# A nanobody against a DUF4168 protein, swap by swap

The starting design is a 120-residue nanobody set against a DUF4168 domain-containing protein from an unclassified Acidithiobacillus.

Target sequence: MAFAAMSPSPGMQSGQGQPTQPSMQEPPAPSSVGHVNAQEMKNFAASVKEIQPINQHVQAIAANKSLSKEQKQEKVRSYGKQAMAILSEHHLTPDEYNSLIHKAETDPSFAKRANAEIQKIG

Starting design: EVQLVESGGGLVQPGGSLRLSCTTSTSISRFDSLGWYRQAPGKQRELVASIRRNGEIVYADSMKGRFTISRDNARNTVFLEMNNLTTEDTAVYYCNAKERLEEVLTVDYWGQGTQVTVSS

Computed backbone of the complex, before any changes:
């Protein structure tokens, strides 16, 4: 389960989050977060599906006491670049992706739609 | 190491009130958001309330008007005041913190949970 249902049992961590950017990025054509069409939903679901394993690695890195702070930063930075490439492939800006993640975390009906679309990808 | 410790759960009668606290082992200014989730037996975990770094607060619709999230940065604590409780509110309540490590990558930290039981 990717959203709402993605929250783990006690002691587990979800990897989808909501970063903020210091500078505004201009989104592609504006779309309402509450008005997500079928293609936008497909792009989002694909991004979540592909970024989810990256988030799992980042969760493990953050919890790994054997890694120095510098080693953790280097590994997370590398994963950040991979996640950004995935978003570019699915025509999402970081701001759009993070807004949709936030909506999925706070709106159960949207989360259900997103989870259903993620399941179609397999 | 980030640790979240919940307290304030317990048994309460319908119509009653409880105040949950979650103390973090580090400054809460480190986190992009802090929140409360709950999980009732046989149900999926659901958001109750969250507060973002910029002060934005979100409540799940069924909690709106009955629950209040707040934070005390000096004490590294986030609170959930729960009023007019019903048996539907019976669940384990979990404190959550989200930290952004990269532009679109975050980690979640979870407490062990505190039981809230609403029963006559």
């Amino acid at each position: 389960m990717a959203f709402a249902a993605m929250s783990p049992s006690p002691g587990m961590q979800s990897g989808q989050g909501q970063p903020t950017q210091p500078s505004m990025q201009e989104p592609p054509a504006p779309s309402s977060v509450g008005h997500v069409n079928a293609q936008e939903m497909k792009n989002f679901a694909a991004s979540v599906k592909e970024i989810q394993p990256i988030n799992q690695h980042v969760q493990a890195i953050a919890a790994n006491k054997s890694l120095s702070k510098e080693q953790k930063q280097e590994k997370v930075r590398s994963y950040g670049k991979q996640a950004m490439a995935i978003l570019s492939e699915h025509h999402l800006t970081p701001d759009e992706y993070n807004s949709l993640i936030h909506k999925a975390e706070t709106d159960p009906s949207f989360a259900k739609r997103a989870n259903a679309e993620i399941q179609k990808i397999g | 190491e980030v640790q979240l410790v919940e307290s304030g759960g317990g048994l309460v009668q319908p119509g009653g009130s409880l105040r949950l606290s979650c103390t973090t082992s580090t400054s809460i200014s480190r986190f992009d958001s802090l929140g409360w989730y709950r999980q009732a037996p046989g149900k999926q975990r659901e958001l109750v309330a969250s507060i973002r770094r910029n002060g934005e607060i979100v409540y799940a619709d069924s909690m709106k008007g009955r629950f209040t999230i707040s934070r005390d940065n000096a004490r590294n604590t986030v609170f959930l005041e729960m009023n007019n409780l019903t048996t539907e509110d019976t669940a384990v309540y979990y404190c959550n913190a989200k930290e952004r490590l990269e532009e679109v990558l975050t980690v979640d930290y979870w407490g062990q949970g505190t039981q809230v039981t609403v029963s006559s």

All structures and outcomes here are computed predictions, not measurements. Numbering runs sequentially along each chain, without an antibody scheme, and residues are the binder's unless marked as the target's.

The CDR3 loop makes most of the contacts. V104 rests against target M84, L87, P94 and Y97, L105 lies against target I54, Y79, G80 and A83, and K98 forms a salt bridge with target E105. In CDR2, R52 meets target H102 and V58 meets target T106. Each variant is made from the working design, the best so far.

## 1. E102Q/L105H

Is the E102Q/L105H variant predicted to out-bind the starting design?

Prediction: No, it falls far short. In CDR3, Q102 keeps target V76 but loses target R77 and G80. H105 hydrogen-bonds to target N55 and the target Y79 backbone, yet leaves target G80 and A83. A polar ring may suit this largely nonpolar patch poorly, though either swap could be responsible.

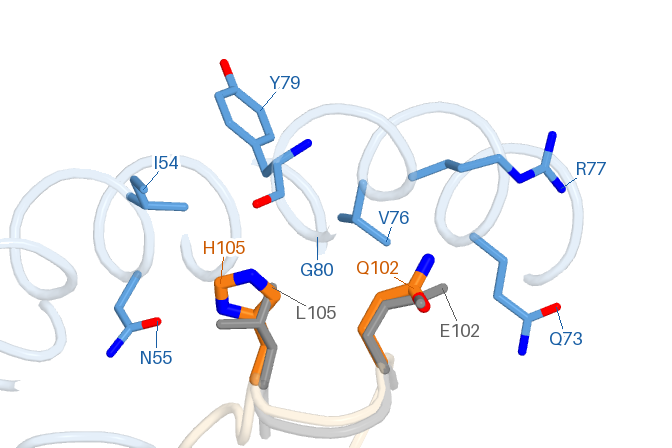
E102Q/L105H near target I54, N55, V76 and Y79, with old side chains gray, new ones orange and target residues blue. Each close-up shows one of several predicted models, with close polar atoms joined by dashes; the discussion ignores those that don't recur across predictions.

## 2. V58E/E103V/L105S

Is V58E/E103V/L105S expected to at least match the working design?

Prediction: No, it misses by a wide margin. Beforehand, V58 touches target T106, E103 meets target P94 and N98, and L105 fills its helical patch. The variant cannot be placed reliably, so its contacts are unknown. Losing nonpolar side chains at 58 and 105 is a plausible cost.

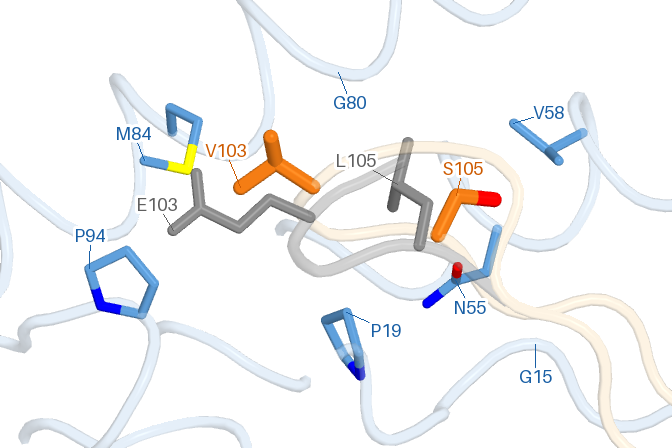
E103V and L105S laid onto the earlier pose, near target G80, M84 and P94.

## 3. R100K/L105W

Does R100K/L105W weaken or strengthen predicted binding?

Prediction: It weakens it greatly. In CDR3, R100 originally touches target P19, but no dependable pose emerges after the swaps. Lysine keeps the charge, whereas tryptophan may be too bulky for leucine's place beside target G80 and A83.

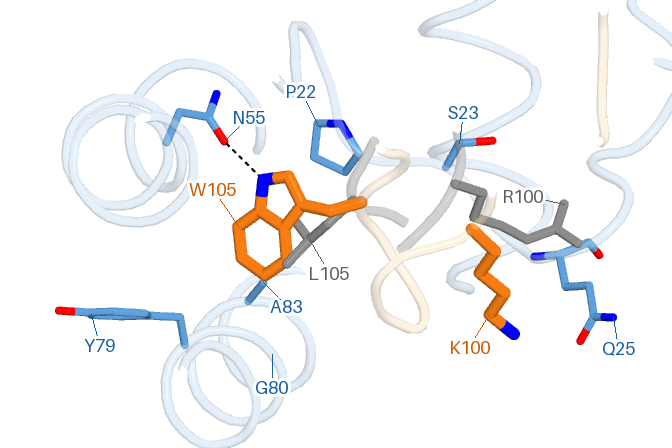
R100K/L105W with target P22, N55, Y79 and A83.

## 4. L101Y/L105Y

Is the L101Y/L105Y variant modelled to bind more tightly than the working design?

Prediction: No, much less tightly. CDR3 position 101 moves from target V76 to target V58 and A62. Y105 reaches target I51, N55 and V58 and hydrogen-bonds to the target Y79 backbone, but E103, V104 and V107 each lose a partner. The larger rings may be displacing their neighbours.

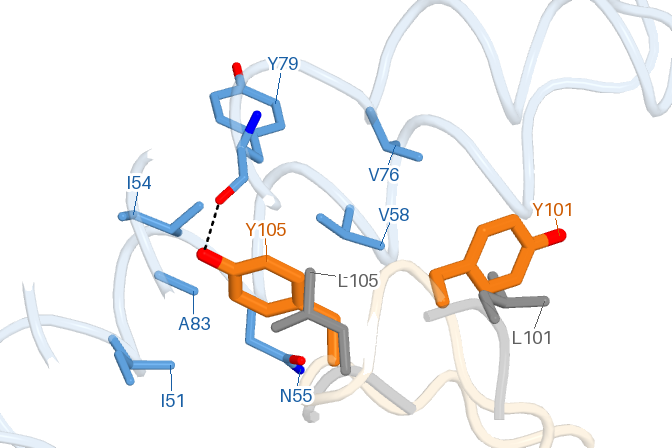
L101Y/L105Y with target I51, V58, V76 and Y79.

## 5. R52T/E103D/V104F

Is predicted binding increased, decreased or unchanged by R52T/E103D/V104F?

Prediction: Decreased. T52 loses target H102, and D103 loses target P94 while keeping its backbone hydrogen bond to target N98. F104 retains valine's partners and adds target I51 and A83, but L105 loses that alanine. The extra packing apparently fails to offset the losses.

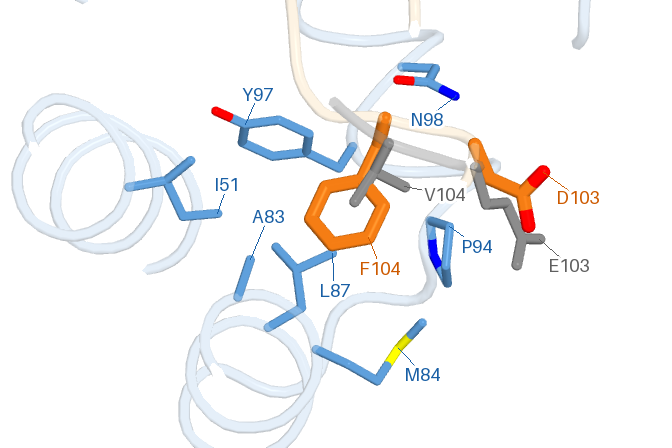
E103D and V104F with target A83, M84, P94 and N98.

## 6. T106L/D108N

Can T106L/D108N beat the working design in computed binding?

Prediction: Yes, it can. In CDR3, position 106 trades packing against target G17 and Q18 for a backbone hydrogen bond to target N55. N108 leaves target S14 but keeps its backbone bond to target Q59. The shifted loop may sit better along this helix, despite losses that include E1's salt bridge to target K65. Both swaps carry forward.

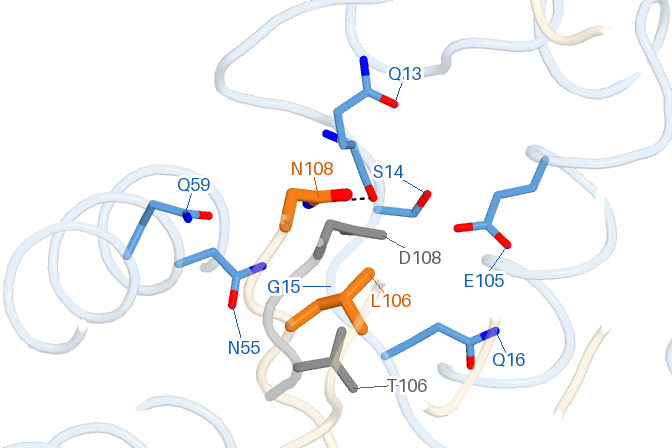
T106L/D108N with target S14, N55 and Q59.

## 7. N54D/E56V/E103G

If the bar is the working design's predicted binding, does N54D/E56V/E103G reach it?

Prediction: Yes, it roughly matches it. In CDR2, position 54 has no stable partner either way, and V56 loses the hydrogen bond E56 makes to target H102. G103 keeps the bond to target N98, which needs only the binder's backbone. The swaps are not kept.

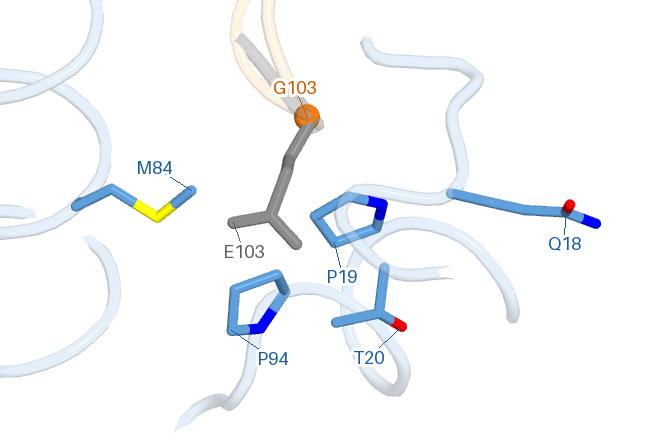
E103G with target P19, M84 and P94.

## 8. V58P/K98A

Is V58P/K98A expected to weaken or strengthen binding?

Prediction: It weakens it. V58 rests on target T106, and K98 by now only grazes target E105; neither replacement holds a lasting contact. Lost packing, lost charge attraction or proline's backbone constraint could each contribute.

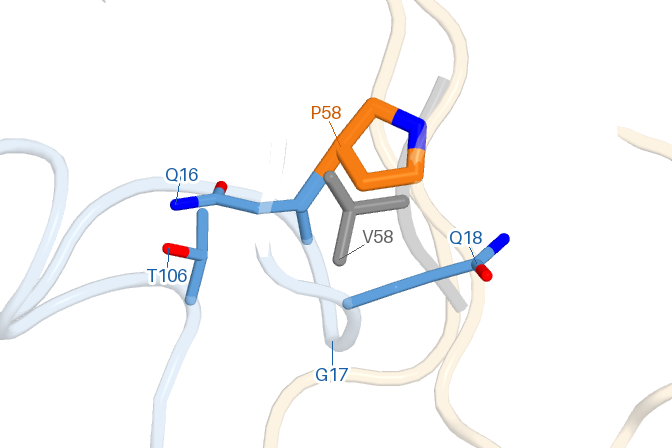
V58P with target G17, Q18 and T106.

## 9. N54D

Is the N54D variant predicted to bind more tightly than the working design?

Prediction: No, about as tightly. Neither asparagine nor aspartate engages the target consistently from this CDR2 position, so the added charge seems to have nothing to act on. N54 stays.

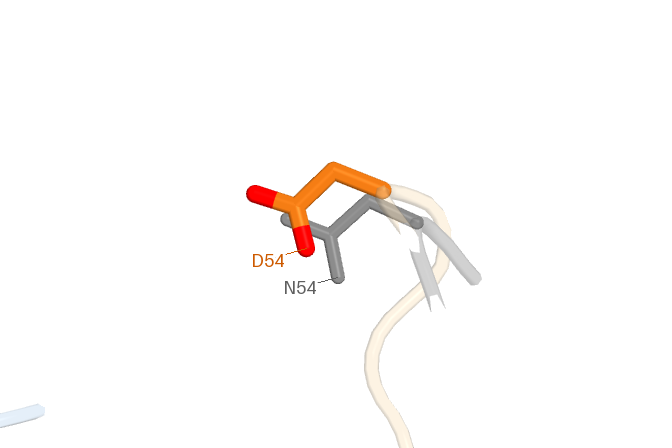
N54D, with no target residue near enough to draw.

## 10. R100K

Does R100K leave computed binding increased, decreased or unchanged?

Prediction: Essentially unchanged. Both positively charged side chains merely brush target N98, and a new contact between E103 and target M84 brings no evident gain. R100 stays. This tolerance points toward L105W as the trouble in variant 3, although the background differs.

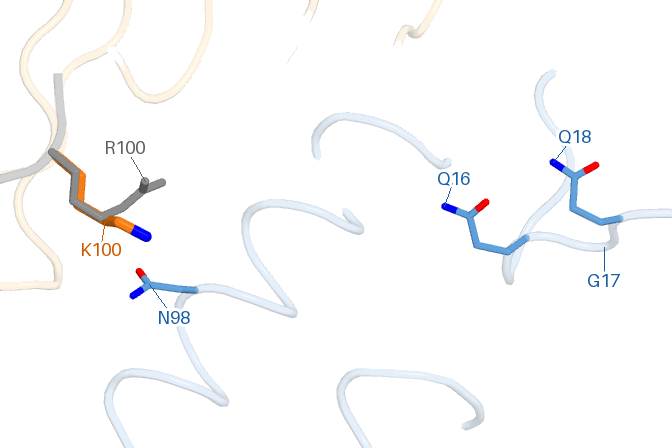
R100K with target G17, Q18 and N98.

## 11. R52F/E56V/N108Y

Is R52F/E56V/N108Y modelled to out-bind the working design?

Prediction: Yes, it is. Where R52 touches only target H102, F52 spans target H102, E105 and T106. V56 replaces a hydrogen bond to that histidine with packing, Y108 keeps the backbone bond to target Q59, and K98 regains its salt bridge to target E105. A less polar CDR2 face may fit this helix better, though no swap is isolated. All three carry forward.

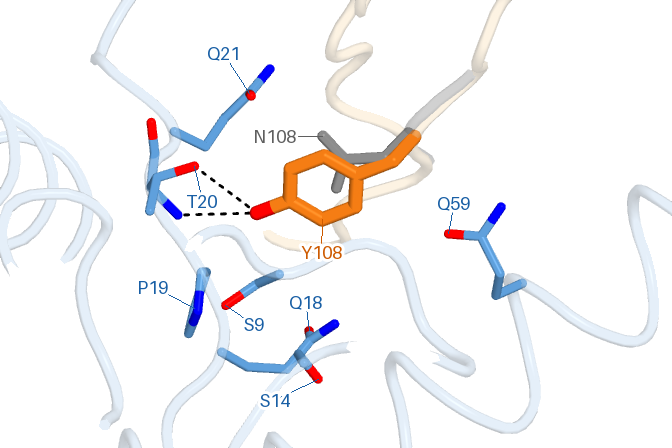
N108Y with target S14, P19 and Q59.

## 12. L105V

Is the L105V variant predicted to be at least as good as the working design?

Prediction: No, it falls far short. L105 lies against target Y79 and G80, whereas V105 ends up at target L87, P94 and Y97, the patch V104 normally occupies. Valine is nonpolar too, so leucine's length and shape probably help keep the loop in register.

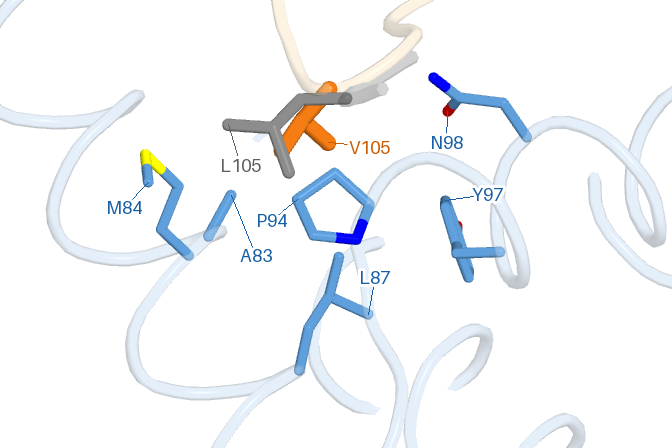
L105V, with the old binder laid onto the new pose, near target L87, P94 and Y97.

## 13. L106F

Does L106F weaken or strengthen modelled binding?

Prediction: It weakens it sharply. The backbone bond to target N55 survives, but R100 loses target N98, E102 loses target G80, and E103 nears the similarly charged target D95. Some packing is gained as well, so the contacts explain the drop only partly. The ring may disturb how CDR3 sits.

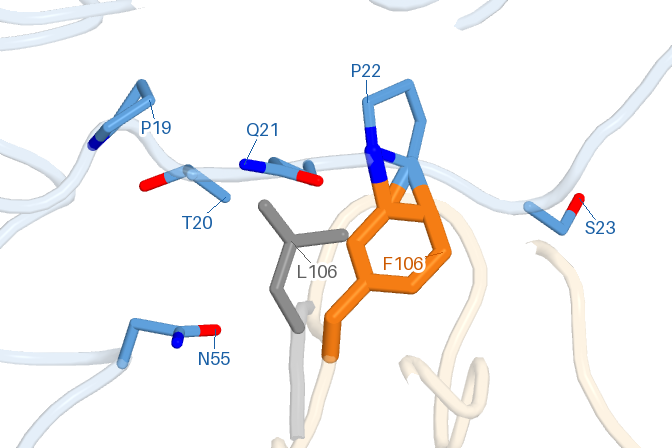
L106F with target P19, P22 and N55.

## 14. N54D

Is N54D expected to give tighter binding than the current working design?

Prediction: Yes, tighter. N54 only skims target E26 and H102, while D54 hydrogen-bonds to that histidine and V56 gains target T106. A carboxylate is a good acceptor for a histidine donor. Since this swap ties in variant 9, the changes from variant 11 probably bring its partner within reach. D54 carries forward.

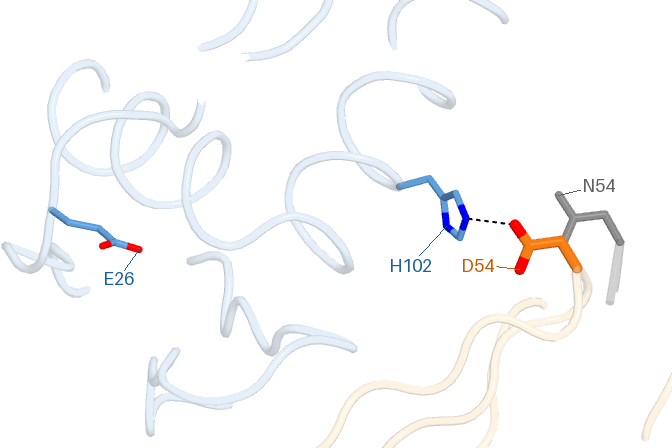
N54D with target E26 and H102.

## 15. R100N

With R100N, is predicted binding increased, decreased or unchanged?

Prediction: About unchanged. Arginine's packing against target N98 fades to a light touch, and E103 gains target M84. E103 also approaches target D95, suggesting that this repulsion alone does not explain variant 13. R100 stays.

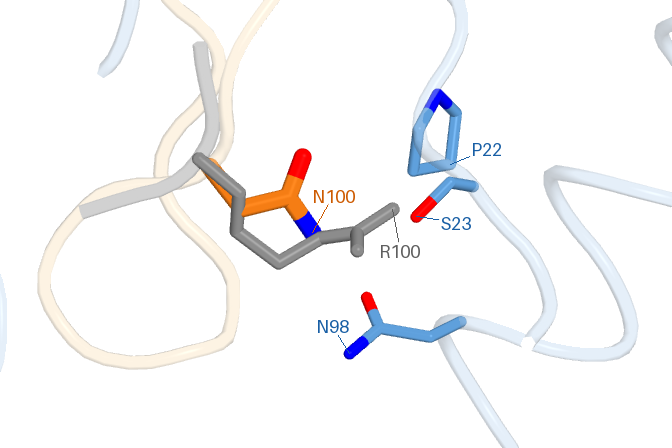
R100N with target P22, S23 and N98.

## 16. L106T

Can the L106T variant surpass the working design in predicted binding?

Prediction: No, it ties. Threonine, the original residue, now makes the same backbone bond to target N55 as leucine, so leucine's side chain appears dispensable in this setting. L106 stays.

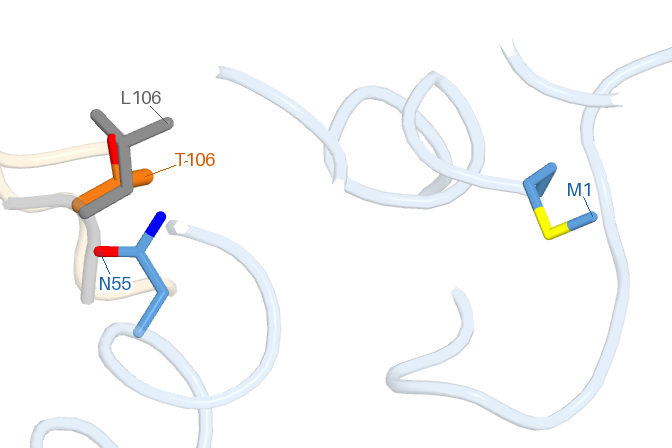
L106T with target M1 and N55.

## What the target wants

The best design comes from variant 14 and carries R52F/N54D/E56V/T106L/D108Y. It is predicted to bind far better than the start, and its interface is modelled with confidence.

Final design: EVQLVESGGGLVQPGGSLRLSCTTSTSISRFDSLGWYRQAPGKQRELVASIFRDGVIVYADSMKGRFTISRDNARNTVFLEMNNLTTEDTAVYYCNAKERLEEVLLVYYWGQGTQVTVSS

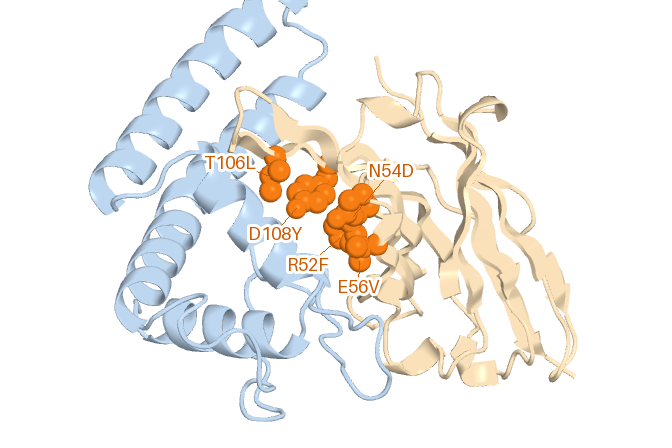
The final complex, target pale blue and binder pale orange, with side chains that differ from the start as orange spheres.

The predictions favor a CDR3 that lays modest aliphatic side chains against the target's helices: V104 on target M84, L87, P94 and Y97, and L105 on target Y79 and G80. Every variant replacing L105 fares far worse, although only valine is tested alone. Positions 103, 106 and 108 hydrogen-bond through their backbones to target N98, N55 and Q59, respectively. Position 106 accepts leucine or threonine, and position 100 tolerates lysine or asparagine.

Around target H102, E105 and T106, the predictions favor an aromatic F52, small nonpolar V56 and V58, and a positive K98, with D54 helping once it can reach the histidine. Apart from D54, these preferences rest on combined swaps. The changes to avoid, as modelled, are replacing L105, putting phenylalanine at 106, and giving up the contacts of V58 and K98 together.